A minibinder for a carboxypeptidase regulatory-like domain

The target was a carboxypeptidase regulatory-like domain-containing protein from Erysipelotrichaceae.

Target sequence: MVDIATGYLRIEAYNTDQQPVNDAQVNIYHTDMKAENMIYQTTTGADGRTEDIALDAPDISLSMMQSNERPYEQYHVEVIKETFDIEETRNVQVFPENGSTLHVELQPSMQDYQRRNIRILEDHKMWLAQVNFNA

Starting minibinder: GKLELPYDTENMSDDFKEMVEKMRDVVDDDEGSIGKIEEVAEEFEDDDDISPDAIINALFPFALYWKRKNQ

The two are predicted to dock like this:
Amino acid sequence: MVDIATGYLRIEAYNTDQQPVNDAQVNIYHTDMKAENMIYQTTTGADGRTEDIALDAPDISLSMMQSNERPYEQYHVEVIKETFDIEETRNVQVFPENGSTLHVELQPSMQDYQRRNIRILEDHKMWLAQVNFNA
Amino acid sequence: GKLELPYDTENMSDDFKEMVEKMRDVVDDDEGSIGKIEEVAEEFEDDDDISPDAIINALFPFALYWKRKNQ
């Protein structure tokens, strides 16, 4: 059994004019996006950012051996704000002892309804340092 | 000085040890870069004794070291 460690994730929400979006609701899920699997809920501040969110990740000792187990845990994030579509990002990777930022561009909603825009992140074996560490 | 990463070498295949040592050499080289570490990983992508997840495991501590070194 792999020991559990902590990685950190911050969400930064911006509109299409690259301005920060204040008071956007941020929900983080493990496994799937059913309500019972919501493990964290917060909001963005005036700068469009959440706090750094502590999330479970496999211990870094897993990366110090030859292992076929992934060195990260996956999470799903949704960002909700009135007048914007709901932005959902699936398969957000969280590594131990590392902090990363998920940038979310909120799209203005249509006058009479919010859409749910879904982005599924790819598993990037060869882009590790570029995708998850340089937000 | 050399990068201090306490790898558990007793449970590594010979090819995996070679890959990790090459990555360590890149880190110790004044002309090293993240790109050169990724080039080492590409050398072993089709190795029968090294799974893709094992490559990601090997890359992560070096990427973390590099991120911290350049801050």

All structures and binding effects described here were predicted by computer, and none was measured.

The first candidate combined Asp8Ile, Met12Gln, Ile56Phe and Asn57Lys. Binder Asp8 had shared a backbone hydrogen bond with target Met64, which Met12 grazed. Ile56 and Asn57 had rested on target Pro71, with Asn57 also hydrogen-bonding to target Ser63, Ser67 and Glu69. The candidate underperformed the starting design in silico and could not be placed reliably on the target. Lysine probably could not reproduce asparagine's hydrogen bonds, though any of the swaps may have contributed.

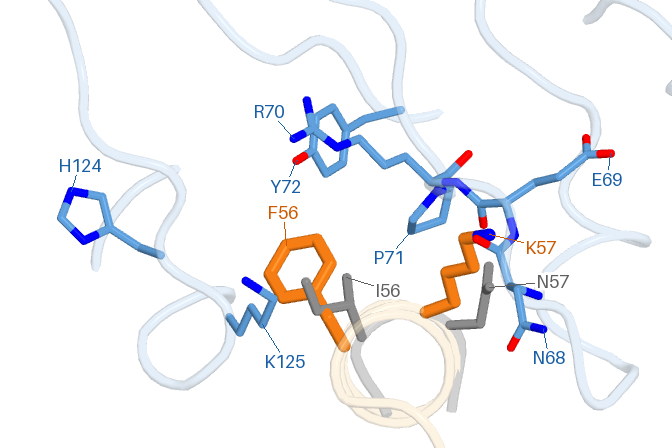
Asn57Lys and Ile56Phe laid onto the earlier pose near target Asn68, Glu69 and Pro71, with old side chains gray, new ones orange and target residues blue. Dashes in these pictures mark polar contacts in a single prediction; the description keeps to bonds found in a majority of the models.

Next came Phe16Ser, Asn57Tyr and Pro61Thr. Besides replacing the same asparagine, these altered Phe16, which lay against target Met65 and Gln66, and Pro61, against target Ser63 and Met64. The set was predicted to weaken binding. No dependable complex emerged, and loss of either the aromatic ring at 16 or the amide at 57 was a plausible cause.

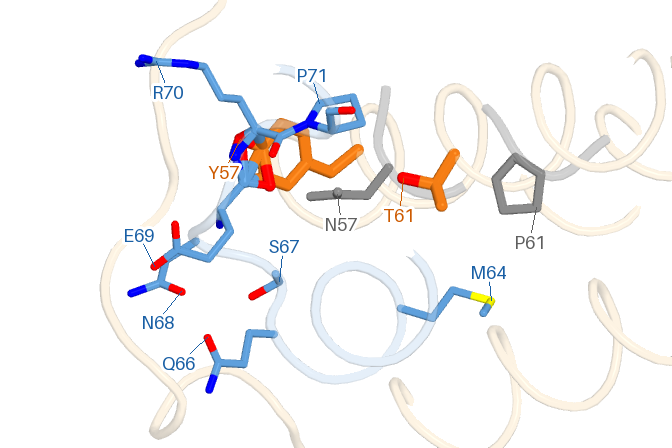
Asn57Tyr and Pro61Thr beside target Met64, Ser67 and Pro71.

Ile34Ser changed a residue in the binder's second helix that had no consistent target contact. It underperformed in silico, leaving the binding mode uncertain. Contacts did not explain this, although a small polar side chain may have loosened the binder's own fold.

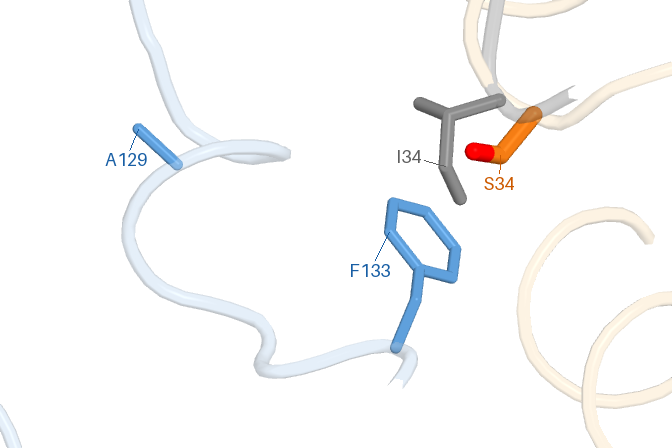
Ile34Ser with target Ala129 and Phe133.

Ala58Leu enlarged a third-helix residue that only brushed target Ser63. The swap was predicted to weaken binding, and the binder found no convincing placement. There may have been too little room for leucine.

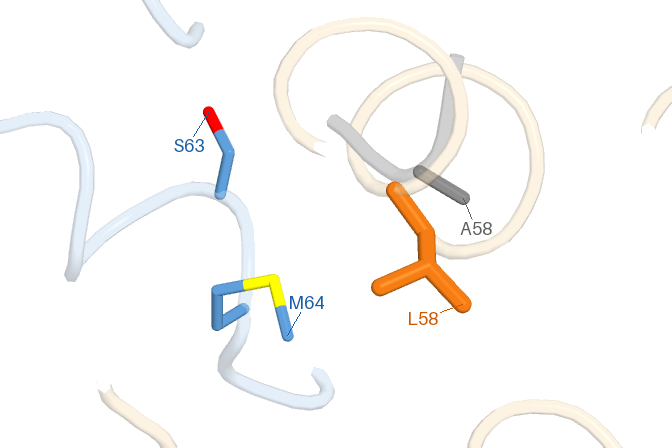
Ala58Leu near target Ser63 and Met64.

Phe16Tyr added a hydroxyl to the first-helix ring lying against target Met65 and Gln66. This candidate outperformed the starting design in silico by a wide margin and became the best design so far. Tyr16 stayed against Gln66 and hydrogen-bonded to the Met65 backbone, suggesting that the hydroxyl had found an available polar partner. Elsewhere, binder Asp53 gained contact with target Glu69 and Arg70, and binder Ile56 with target Phe95, so better overall seating may also have mattered.

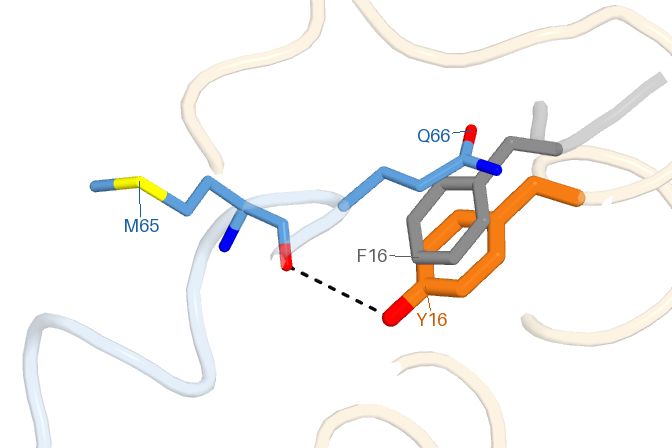
Phe16Tyr beside target Met65 and Gln66.

With Tyr16 carried forward, the next candidate added Tyr7Lys, Glu38Lys, Ala54Leu and Ala63Val. Tyr7, Glu38 and Ala63 had touched target Met64, Leu128 and Phe133, respectively, while Ala54 shared a backbone hydrogen bond with target Ser67. The swaps were predicted to weaken binding greatly. Leu54 lay along target residues 66 to 68 without that bond, and binder Asp8 lost its bond to Met64. Bulk at 54 may have pushed the backbones apart.

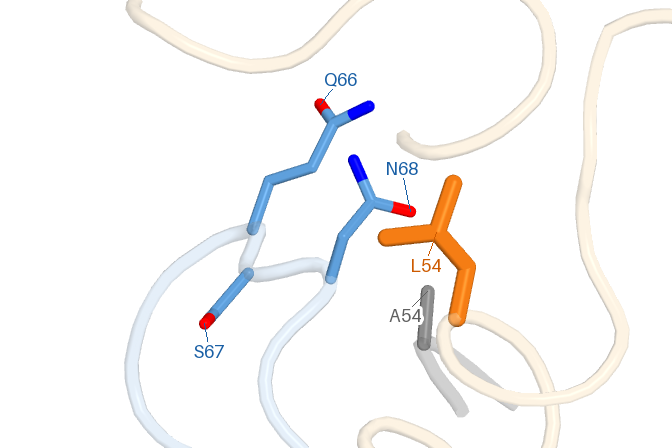
Ala54Leu with target Gln66, Ser67 and Asn68.

Tyr7Val, Glu38Trp, Asp53Leu and Ile56Phe followed. On the target, Tyr7 had met Met64, Glu38 had met Leu128, Asp53 had lain along Asn68 to Arg70, and Ile56 had touched Pro71, Phe95 and Trp127. The candidate underperformed badly in silico. Phe56 reached target Tyr72 and His124, but Leu53 lost Glu69, and binder Leu5 and Met12 left the target's methionines. The more hydrophobic side chains may have shifted the fit at the expense of established contacts.

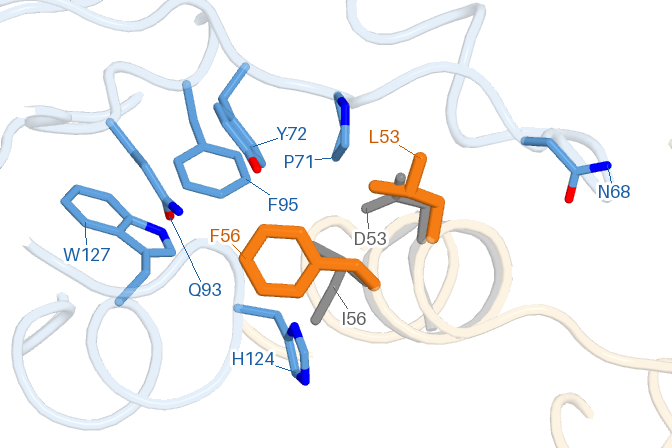
Ile56Phe and Asp53Leu among target Asn68, Pro71, Tyr72, Phe95 and His124.

Another candidate carried Ser13Asn, Pro52Glu and Asp53Tyr. Ser13 had hydrogen-bonded to target Gln66 through both backbone and side chain, Pro52 had no regular partner, and Asp53 bordered target Asn68 to Arg70. Predicted binding was essentially unchanged, and the swaps were not kept. Tyr53 spread onto target Pro71 and Tyr72 and hydrogen-bonded to target Asp123, while Asn13 retained only the backbone bond. Gains and losses may have cancelled.

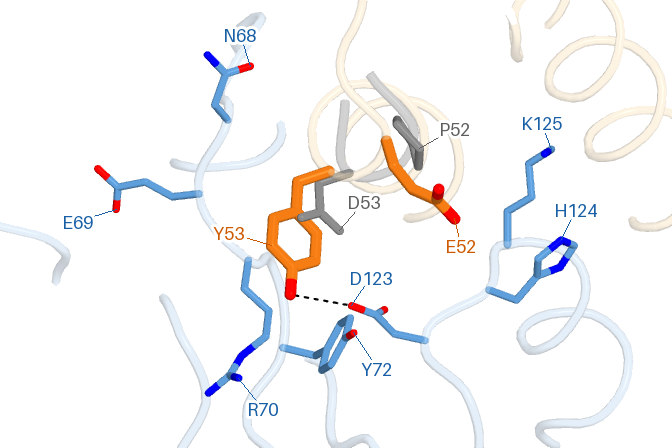
Asp53Tyr and Pro52Glu near target Arg70, Tyr72, Asp123 and His124.

Glu38Gln, Leu64Met and Lys67Tyr were tried together. Glu38 had touched target Leu128, Leu64 had touched target Glu97 and Asn98, and Lys67 had hydrogen-bonded to target Asn98, Gly99 and Phe133. In silico, the candidate roughly matched the best design so far without replacing it. Tyr67 made only glancing contacts, and binder Arg68 lost its salt bridge to Glu97. Those polar links were perhaps dispensable, or offset by Met64 of the binder reaching target Ile60.

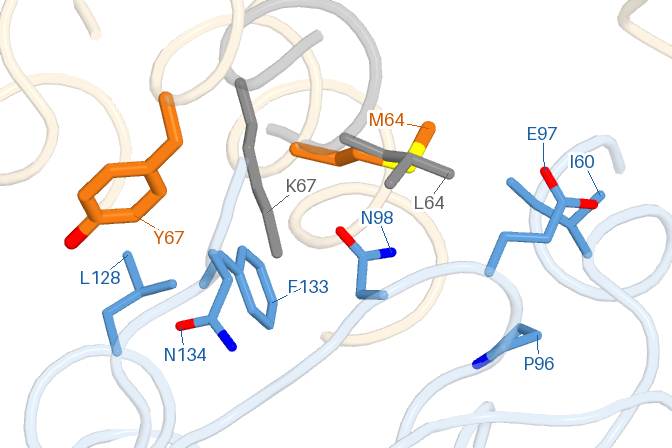
Lys67Tyr and Leu64Met with target Ile60, Glu97, Asn98 and Phe133.

The next set was Pro6Glu, Tyr7Arg, Ile55Lys and Leu64Phe. Pro6 and Tyr7 had leaned on target Met64, Leu64 on target Glu97 and Asn98, and Ile55 had no lasting target contact. The combination was predicted to weaken binding. Arg7 and Phe64 kept their predecessors' partners, but Glu6 hardly reached Met64. New charges beside that methionine, or at a possibly inward-facing position 55, may have been unfavorable.

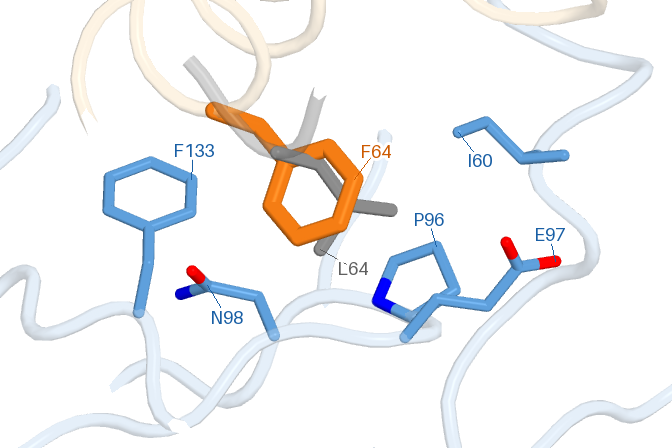
Leu64Phe near target Pro96, Glu97 and Asn98.

Ile56Glu, alone, put an acid where isoleucine had touched target Pro71, Phe95 and Trp127. It underperformed in silico. Glu56 kept Pro71 and hydrogen-bonded to the backbone of target Met126, but left both aromatic residues, while binder Asp53 lost target Glu69 and Arg70. In this setting, with another acid one helical turn away, the new bond apparently did not repay the lost contacts.

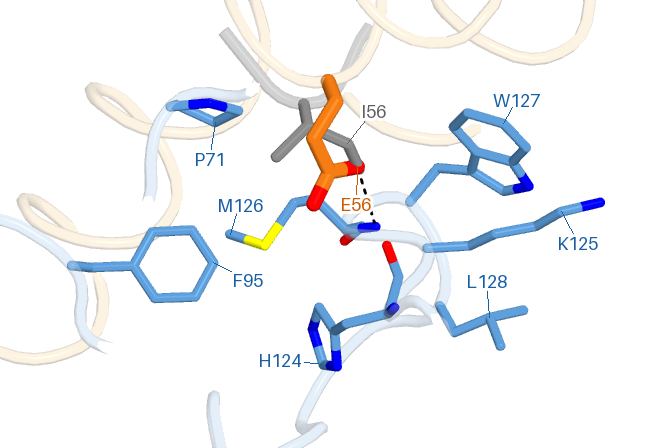
Ile56Glu among target Pro71, Phe95, Met126 and Trp127.

Tyr16Phe was then combined with Ser51Thr, Leu59Phe and Phe60His. Tyr16 and Ser51 had hydrogen-bonded to target Met65 and Asn68, respectively, Leu59 had touched target Leu128, and Phe60 had nestled among target Ile60, Phe95, Pro96, Asn98 and Phe133. The candidate was predicted to weaken binding sharply and gave no trustworthy complex. Undoing Phe16Tyr probably contributed, as may placing polar histidine in a largely hydrophobic patch.

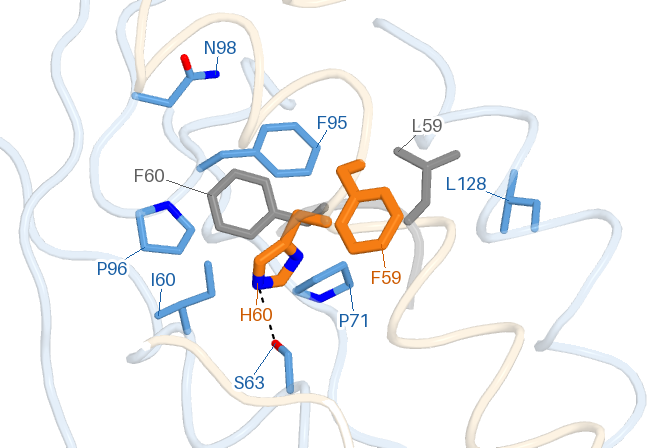
Phe60His and Leu59Phe with target Ile60, Phe95, Pro96 and Leu128.

Glu38Lys, Asn57Asp, Phe60Arg and Pro61Ile came next. The old residues had supplied, in order, contact with target Leu128, hydrogen bonds to target Ser63, Ser67 and Glu69, the ring beside target Phe95, and contact with target Ser63 and Met64. In silico the candidate underperformed severely, and its position could not be settled. Burying charges at 57 and 60 was a likely cost, though neither swap was isolated.

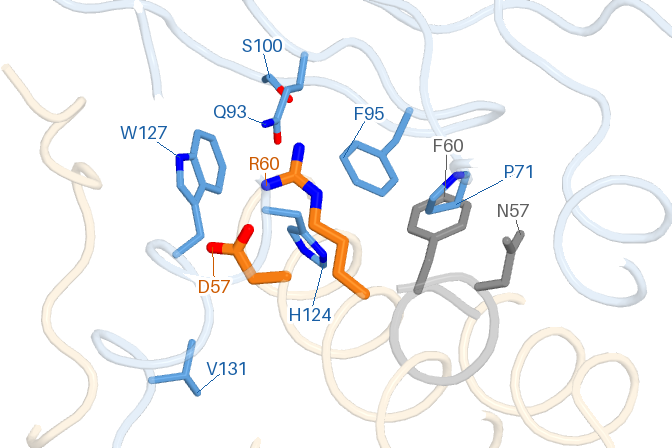
Phe60Arg and Asn57Asp near target Pro71, Phe95 and Trp127.

A further candidate joined Glu18Lys and Met23Leu, at positions without stable target contacts, to Asp53Tyr and Ile56Glu. Asp53 had bordered target Asn68 to Arg70, and Ile56 had touched target Pro71, Phe95 and Trp127. The combination was predicted to strengthen binding and became the best design so far. Tyr53 hydrogen-bonded to target Asp123, and Glu56 lay against target Pro71 and His124. Removing the acid at 53 may have made glutamate acceptable at 56, although Lys18 and Leu23, still off the interface, could have helped through the fold.

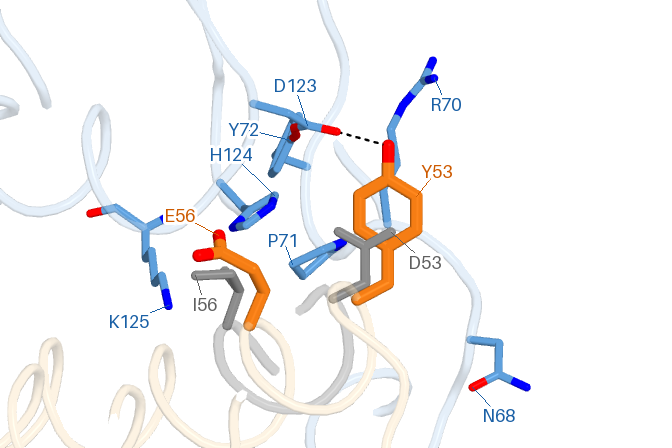
Asp53Tyr and Ile56Glu beside target Arg70, Pro71, Asp123 and His124.

Onto that design went Glu38Lys, Asp49Ala, Ile50Glu and Leu64Gln. The Asp49 backbone had hydrogen-bonded to target Gln66, while the other three residues only skimmed the target. The swaps were predicted to weaken binding markedly, and no reliable arrangement was found. Such light contacts explained little, but the binder loop carrying positions 49 and 50 may have lost its shape.

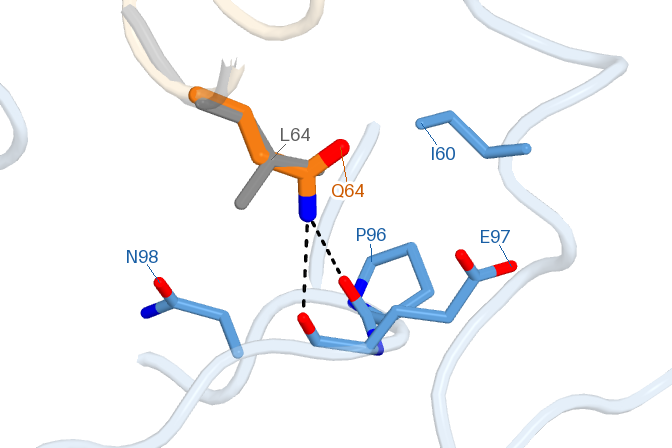
Leu64Gln with target Ile60, Pro96, Glu97 and Asn98.

Ser13Asn, Ile55Leu and Pro61Leu formed the next candidate. Ser13 had hydrogen-bonded to target Gln66, Ile55 had no regular target partner, and Pro61 had rested on target Ser63 and Met64. The candidate underperformed in silico. Leu61 additionally reached target Ile60, but Asn13 kept only its backbone bond, and binder Tyr16 and Tyr53 lost their hydrogen bonds. Here those losses may have outweighed the added hydrophobic contact.

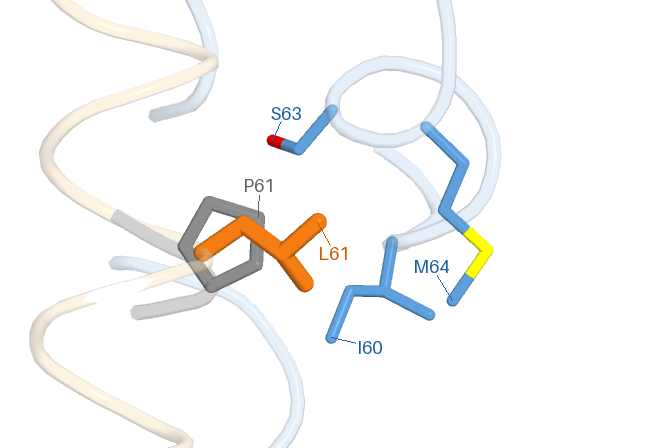
Pro61Leu beside target Ile60, Ser63 and Met64.

Tyr16Leu replaced the side chain that covered target Met65 and Gln66 and hydrogen-bonded to the Met65 backbone. This single swap was predicted to weaken binding greatly. Leu16 touched only Gln66, and binder Asp8, Met12 and Ser13 each lost an interaction with the same target stretch. Tyrosine thus seemed to brace the neighboring binder loop in a way leucine could not.

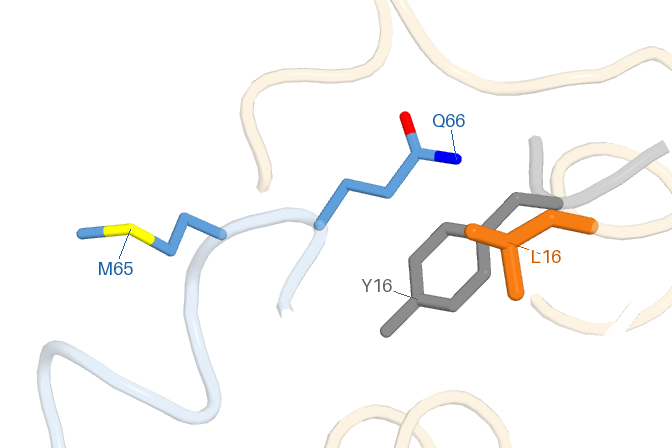
Tyr16Leu with target Met65 and Gln66.

Pro52Glu, Pro61Leu and Phe62Ala were then introduced together. Pro52 had touched target His124, Pro61 had touched target Ser63 and Met64, and Phe62 had no persistent target contact. The candidate outperformed the best design so far in silico and took its place. Glu52 stayed against His124, Leu61 reached target Ile60, and binder Asn57 gained a hydrogen bond to the Ser63 backbone. Binder Tyr16 lost its bond to target Met65, so that bond was apparently not essential. Since Leu61 had also appeared in an underperforming candidate, the gain probably depended on Glu52 or Ala62, perhaps through a reseating of the third helix.

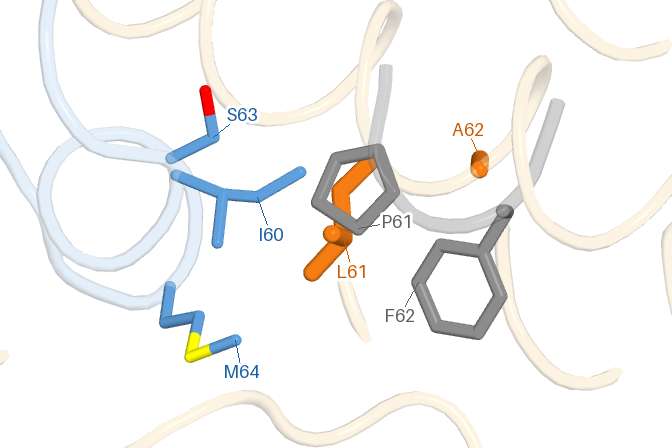
Pro61Leu and Phe62Ala near target Ile60, Ser63 and Met64.

From there, Ser13Asn was tried with Ile37Leu and Ile55Leu. Ser13 now bonded to target Gln66 only through its backbone, and neither isoleucine consistently met the target. Predicted binding stayed about level, and the swaps were not adopted. Asn13 preserved the backbone bond and both leucines remained off the interface, which probably explained the tolerance.

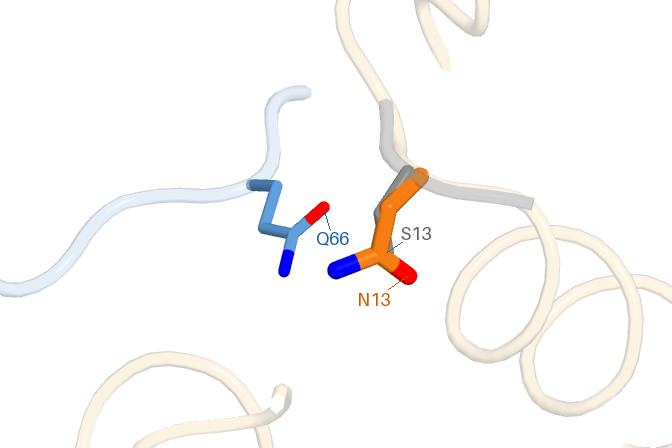
Ser13Asn beside target Gln66.

The best design overall carried Phe16Tyr, Glu18Lys, Met23Leu, Pro52Glu, Asp53Tyr, Ile56Glu, Pro61Leu and Phe62Ala. It far outperformed the starting design in silico, and its interface was predicted with confidence.

Final minibinder: GKLELPYDTENMSDDYKKMVEKLRDVVDDDEGSIGKIEEVAEEFEDDDDISEYAIENALFLAALYWKRKNQ

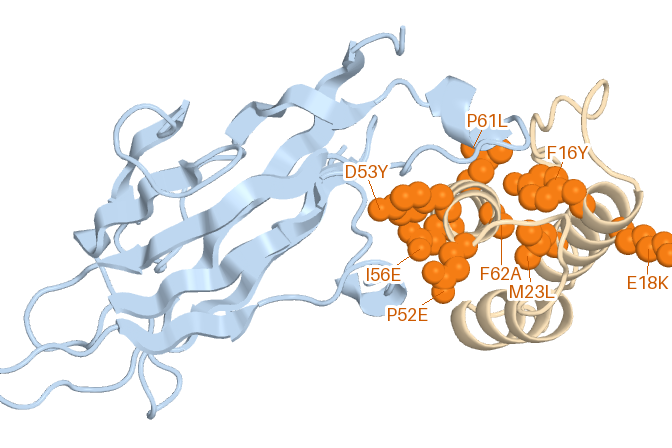
The whole final complex, with the target pale blue, the binder pale orange and side chains that differ from the start as orange spheres.

The predictions favored a binder that followed the target closely from Ser63 to Pro71. Binder positions 8, 13, 49 and 54 supplied backbone hydrogen bonds, with a small alanine at 54, while the neutral amide of Asn57 bonded to the target backbone. The clearest preference, supported by single swaps, was for tyrosine at binder position 16, beside target Met65 and Gln66, over phenylalanine or leucine.

On the binder's third helix, the favored design kept aromatic Phe60 against target Ile60, Phe95 and Pro96, with hydrophobic Leu61 alongside, and presented Glu52, Tyr53 and Glu56 to target His124. The swaps at 52, 53, 56 and 61 were favored only in combinations, and Ile56Glu alone was predicted to weaken binding. The predictions argued against serine at binder position 34 and leucine at 58. Less directly, because the swaps came in groups, they also discouraged replacing Asn57, enlarging Ala54 or putting a polar or charged side chain in place of Phe60.